Designing a minibinder against 3-dehydroquinate dehydratase

The target is a bacterial 3-dehydroquinate dehydratase: MKILIVNGPNINLLGIREKDIYGSTTYDKLCKEIENSAKEFSLDIDIVHSNVEGEIINYIQNALGEYDGIIINPGAYTHYSIAIYDALKAVSIPTIEVHISNIYNREEYRRKSVIAPACIGQITGFGVYGYTMAMMGLKEYLEK

The starting binder is: MAADFVAYPVDEDRVVRLRPAGEPDDPEKYPPLRFRPEADPEAFREFLRALREVFREFFRLRRR

A model of the two together, with the target as the first chain:
Amino acid sequence: MKILIVNGPNINLLGIREKDIYGSTTYDKLCKEIENSAKEFSLDIDIVHSNVEGEIINYIQNALGEYDGIIINPGAYTHYSIAIYDALKAVSIPTIEVHISNIYNREEYRRKSVIAPACIGQITGFGVYGYTMAMMGLKEYLEK
Amino acid sequence: MAADFVAYPVDEDRVVRLRPAGEPDDPEKYPPLRFRPEADPEAFREFLRALREVFREFFRLRRR
Repeated sequence: MKILIVNGPNINLLGIREKDIYGSTTYDKLCKEIENSAKEFSLDIDIVHSNVEGEIINYIQNALGEYDGIIINPGAYTHYSIAIYDALKAVSIPTIEVHISNIYNREEYRRKSVIAPACIGQITGFGVYGYTMAMMGLKEYLEK
Repeated sequence: MAADFVAYPVDEDRVVRLRPAGEPDDPEKYPPLRFRPEADPEAFREFLRALREVFREFFRLRRR
């Protein structure tokens, strides 16, 4: 089975800014850990990143017929992008939302996800391990 | 069929909450799992094994 992993705005800046929130893990290390977890679960994966809402929508649309599952970290678009929500609903690919930090332990405006209702689950606050948890969750969901 | 779950840490004991939409919290079905990332790689694998069983049961119940 094949899973698309979509990392949204500023996720590529891991290890550079806001280290008190996200730790010192770099984006390259994040991607290596995701690939290592995929090998452990015998999953085929692609990892993409974009800061542009429309490009994220295009990745989601182009996943139709090509991927069995989606893992998405939408960055700040989590809190207001109805367009990404609509794209996920339209393709109806099983999706798990992931956040490196615990969004429930932050400012009030960060505690709401408009993306989550299009997803089968949300995993937040486990750092890079959240992607491993999401891969396992999708594998269990898809295998029934 | 869709299932809604949220997994987030509450404190140092890390609690995974998996429940169907509109159902109350049920710790007997979805017991808290301990996540200790500073321990060692084996501790994380043990957490994943426990979480896998929780996911397996959660998705089984949602199929009914």

Every structure and binding outcome described here comes from computation, and none has been measured.

Problem: Is the binder with F5Y and V6I better, worse, or the same as the incumbent, our best design so far and for now the starting sequence?

Solution: Worse, by prediction. Both positions lie on the binder's first strand. F5 rests against target I96, I120, G121 and I123, with backbone hydrogen bonds to I120 and Q122, while V6 touches target Y104. The variant cannot be placed reliably on the target, so contacts cannot tell us which replacement hurts.

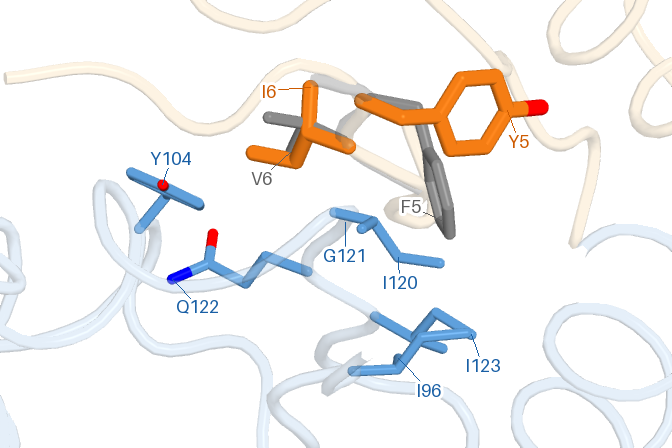
F5Y and V6I near target I96, Y104 and I120 to I123, with old side chains gray, new ones orange and target residues blue. These views use one predicted model apiece and draw its polar contacts as dashes; the text goes by what most predictions agree on, which may be fewer bonds.

Problem: Is the design with A7N and R56Y going to bind the target worse?

Solution: Yes, far worse in the prediction, with no dependable bound structure. Binder A7 pairs its backbone with target Q122 and T124 and touches I123, while R56, on the binder's helix, forms a salt bridge with target E140. A polar amide may suit that greasy strand site poorly, and tyrosine cannot supply arginine's charge.

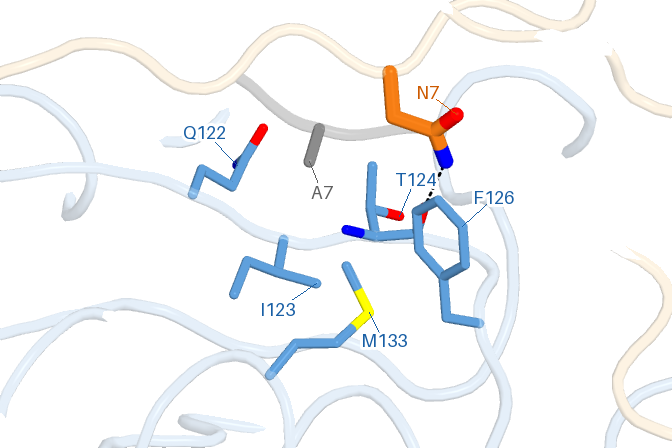
A7N beside target Q122, I123, T124, F126 and M133.

Problem: Give me a call on L51V with R56M: keep, cut, or indifferent?

Solution: Cut; predicted binding worsens, and the binder's placement becomes uncertain. In the incumbent, L51 reaches from the helix to target M133 and M136. The shorter valine may fall short of them, and methionine at 56 gives up the charge that pairs with target E140.

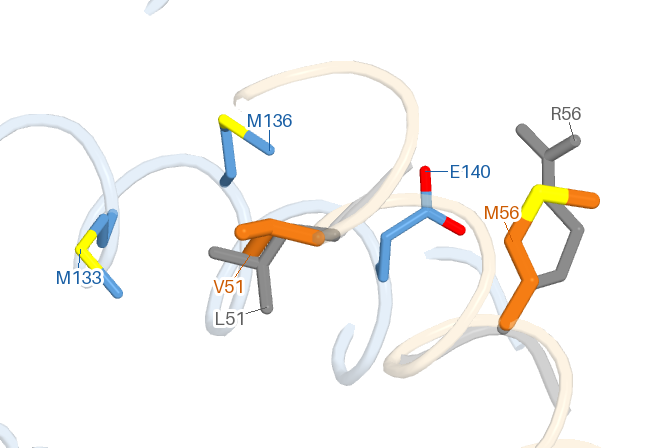
L51V and R56M with target M133, M136 and E140.

Problem: Could you assess whether A7L and F55Y make this a better or a worse binder?

Solution: A better binder, as modelled, and our new incumbent. Binder L7 retains the backbone bonds to target Q122 and T124 and offers I123 a larger nonpolar side chain. Y55 still lies against target M136, G137 and E140, and adds a hydrogen bond to the backbone of M133. Elsewhere, binder A3 gains a backbone bond to target A116 and F35 reaches M133, though F5 leaves I123. Either replacement could account for the gain.

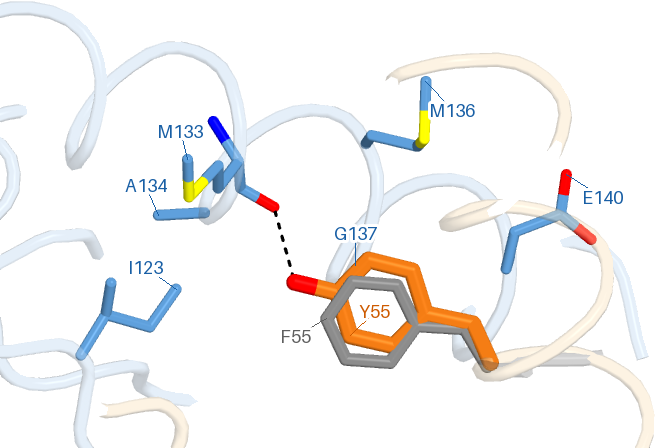
F55Y among target M133, M136, G137 and E140.

Problem: Is this binder improved by D4I and P37N?

Solution: It appears not; computed binding worsens. Both are binder loop positions. I4 touches target A116 and I120 but lacks D4's backbone bond to I120, and N37 gives up proline's contact with target Y129. Binder A3 also lets go of target A116 and G121. These losses may outweigh new packing elsewhere on target I123 and T132.

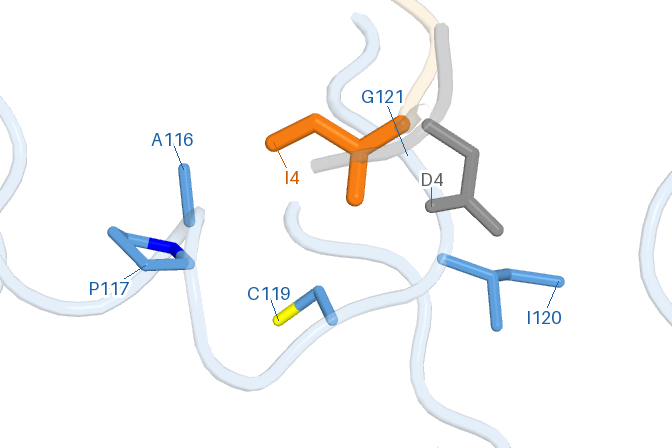
D4I near target A116, P117 and I120.

Problem: Is the design with A2E and P9A better, worse, or the same as the incumbent?

Solution: About the same in predicted binding, so the incumbent stays. Binder position 2 only grazes target A116 and P117 with either side chain. On the strand, P9 touches target N102, G125 and F126, whereas A9 reaches just F126, a loss that seems tolerable here.

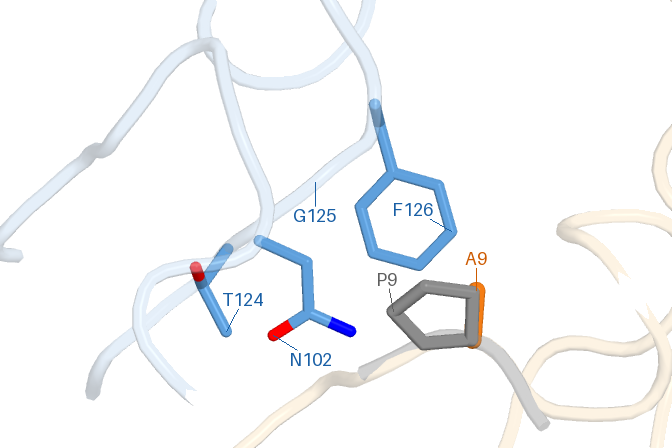
P9A beside target N102, G125 and F126.

Problem: Is P9A combined with A3R going to bind worse?

Solution: Yes, it is expected to. Binder R3 moves its backbone bond from target A116 to C119, and trades alanine's packing for contact with I120 and a hydrogen bond to Y141. A9 again holds only target F126, and binder F35 loses target M133. Since P9A is tolerated alongside A2E, A3R is the likelier cause, despite its new bonds.

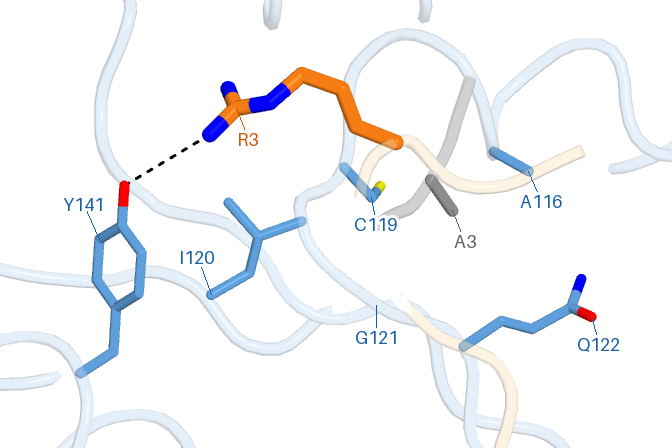
A3R with target A116, C119, I120 and Y141.

Problem: What is your call on L7S with Y55E: keep, cut, or indifferent?

Solution: Cut; modelled binding worsens greatly, and no trustworthy complex emerges. Serine removes most of the side chain that binder L7 lays against target I123. Glutamate replaces the ring lying on target M136 and G137 with a negative charge near E140. Lost packing and repulsion are both plausible causes.

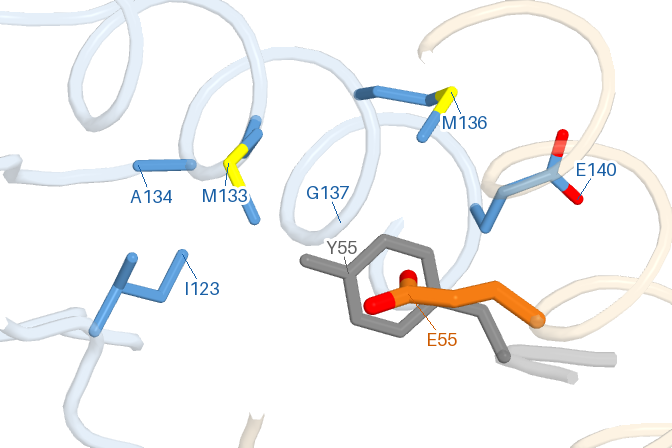
Y55E among target M133, M136, G137 and E140.

Problem: Would you judge that F5R and F35W make a better or a worse binder?

Solution: A far worse binder by prediction, with no reliable placement. Binder F5 covers target I120 and G121, a nonpolar patch where arginine's charge would probably be costly to bury. F35 sits in a binder loop against target F126, Y129 and M133, where tryptophan may be too bulky.

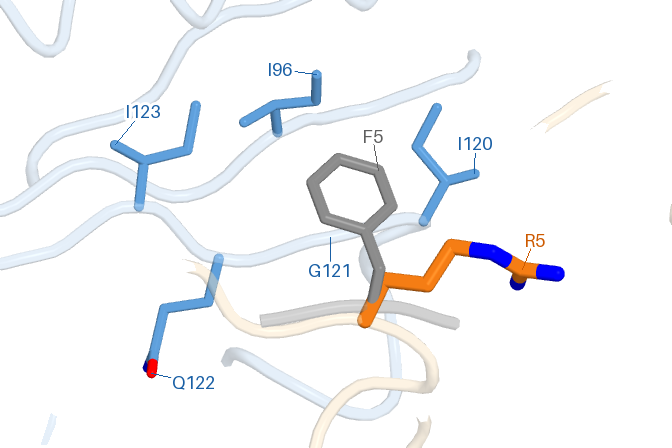
F5R near target I96, I120, G121 and I123.

Problem: Is this binder improved by L7M and R52M?

Solution: It appears not; computed binding is much worse, and the bound arrangement is unclear. On the incumbent's helix, R52 lies against target M136 and forms a salt bridge with E140, a bond methionine cannot make. M7 stays hydrophobic but is more flexible than leucine and may fit target I123 differently. We cannot separate these effects.

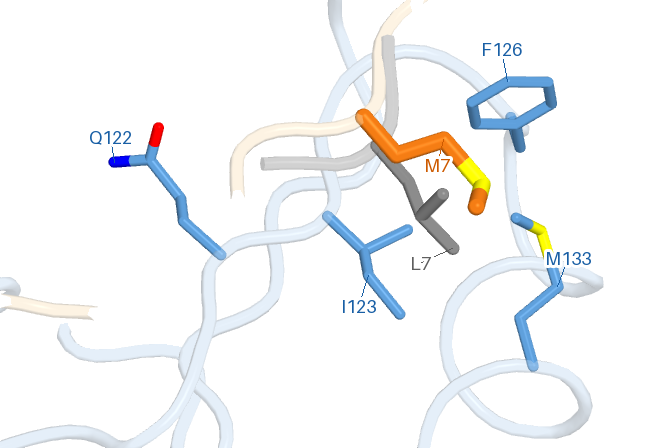
L7M beside target Q122, I123, F126 and M133.

Problem: Can you tell me whether A3E with F35Y is better, worse, or the same as the incumbent?

Solution: Worse, in the prediction. Binder E3 shifts its backbone bond from target A116 to C119 and now leans on P117. Y35 keeps target F126 and M133 but loses Y129. Binder F5 and L7 pick up extra hydrophobic contacts, apparently too little to compensate.

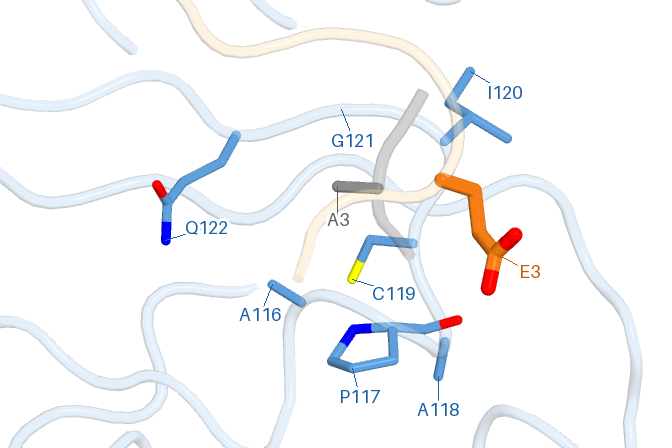
A3E near target A116, P117 and C119.

Problem: Is the design with F5H and P37V going to bind the target worse?

Solution: Yes, far worse as modelled, and where it would sit is uncertain. Histidine keeps a ring at binder position 5, but a smaller, more polar one that may cover target I120 and G121 poorly. Valine removes the rigid proline that meets target Y129, possibly reshaping that binder loop. Either could be responsible.

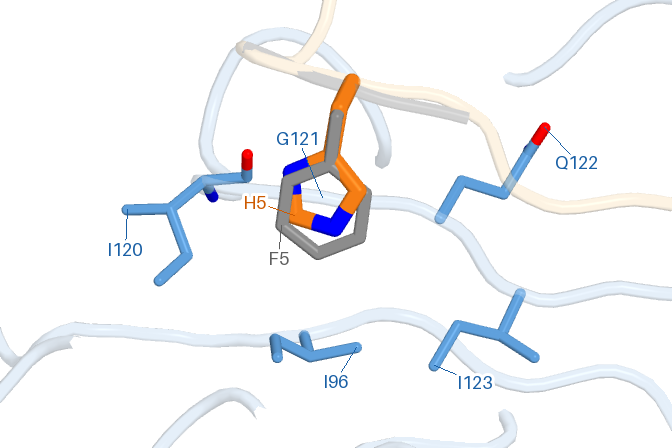
F5H near target I96, I120, G121 and I123.

Problem: Give me a call on D4R with V16A: keep, cut, or indifferent?

Solution: Keep; predicted binding improves greatly, and this design becomes the incumbent. Binder R4 lies against target A116 and P117, whereas D4 contacts I120. A16, on the second strand, touches target F126 as valine does. Binder L7 now also reaches target F126 and M133, perhaps because the smaller alanine leaves room. Binder A3 releases target A116 and G121, so those contacts seem dispensable here. Neither replacement can be credited alone.

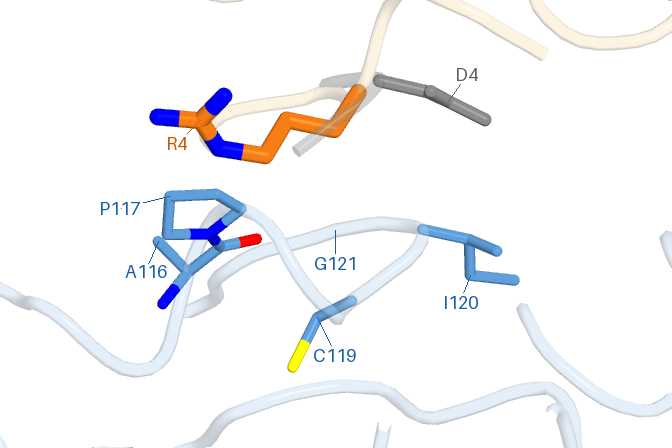
D4R near target A116, P117 and I120.

Problem: Could I trouble you to assess whether P37M and R63Q give a better or a worse binder?

Solution: A worse binder, by computation. Binder M37 touches target F126 in place of proline's partner Y129, and Q63, near the binder's end, only brushes the target K144 that arginine rests against. Losing proline may also loosen the loop around position 37.

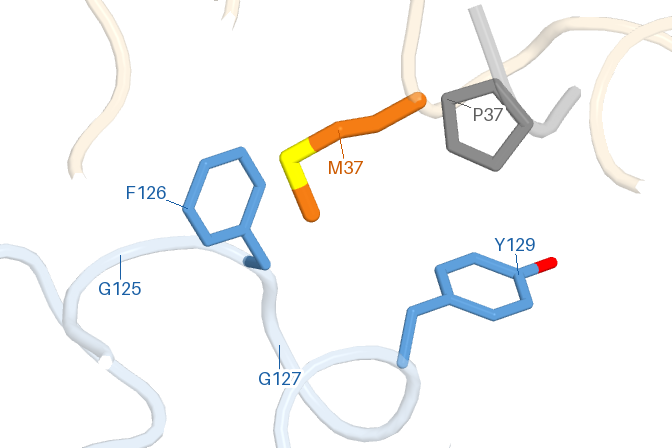
P37M near target F126 and Y129, with the old binder laid onto the new pose.

Problem: Is this binder improved by D13G and F44G?

Solution: It appears so in the prediction, and both replacements pass into the incumbent. Binder loop position 13 has no lasting target contact before or after. On the helix, G44 all but abandons target Y129, and binder F47 and L48 take up contact with it. Meanwhile, binder F35 loses target M133 and L48 loses T132. Removing the ring may let the helix settle differently, though the contacts do not fully explain the gain.

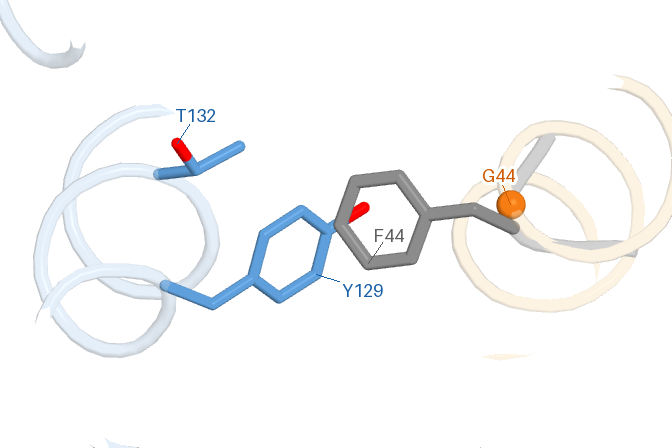
F44G beside target Y129 and T132.

Problem: Is the design with F5Y and Y8R better, worse, or the same as the incumbent?

Solution: Worse, as modelled. Binder Y5 still covers target I120 and G121, but loses I96, I123 and the backbone bond to I120. Binder R8 reaches target Y104, whereas Y8 only skims target T124 and F126. Both designs carrying F5Y fall behind, which suggests that the hydroxyl fits this nonpolar patch badly, although neither tests it alone.

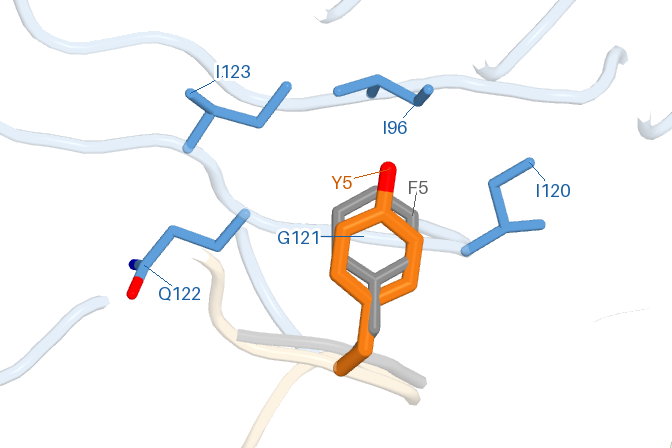
F5Y near target I96, I120, G121 and I123.

Problem: Is the design with Y8A and Y55F going to bind worse?

Solution: Yes, it is predicted to. Binder position 8 hardly meets target T124 and F126 with either side chain. F55 keeps the packing against target M136, G137 and E140 but loses the hydrogen bond to the backbone of M133, while binder L48 regains target T132. The missing hydroxyl is the likelier cause, though alanine could also weaken the binder's strand.

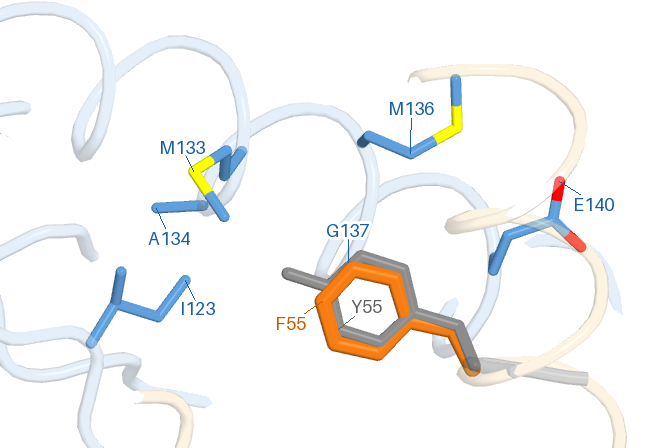
Y55F among target M133, M136, G137 and E140.

The best design overall carries D4R, A7L, D13G, V16A, F44G and F55Y. It is predicted to bind far better than the starting binder, and its interface is modelled with confidence.

Its sequence is: MAARFVLYPVDEGRVARLRPAGEPDDPEKYPPLRFRPEADPEAGREFLRALREVYREFFRLRRR

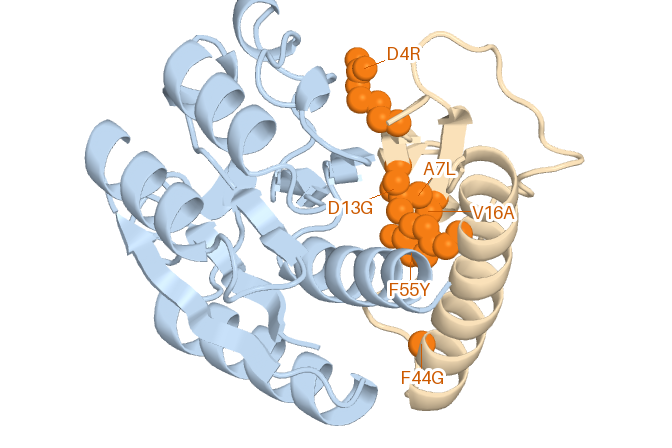
The whole final complex, with the target pale blue, the binder pale orange and the side chains that differ from the start as orange spheres.

What, then, does this target want from a binder? The predictions favor a strand whose backbone pairs with target I120, Q122 and T124, with phenylalanine at binder position 5 over target I96, I120 and I123, and leucine at 7 against target I123 and M133. They also favor a helix whose nonpolar F47, L48 and L51 cover target Y129, M133 and M136. On that helix, tyrosine at 55 both packs and bonds to the backbone of target M133, arginines at 52 and 56 meet target E140, and F59 rests on target I120 and Y141. In the binder's loops, F35 and P37 are best left alone, and arginine at 4 and small residues at 13, 16 and 44 accompany the gains.

The predictions disfavor polar or charged side chains at binder positions 5 and 7, a charge at 3, glutamate at 55, and giving up the arginines facing target E140. Because every design changes two positions at once, each of these preferences remains an inference.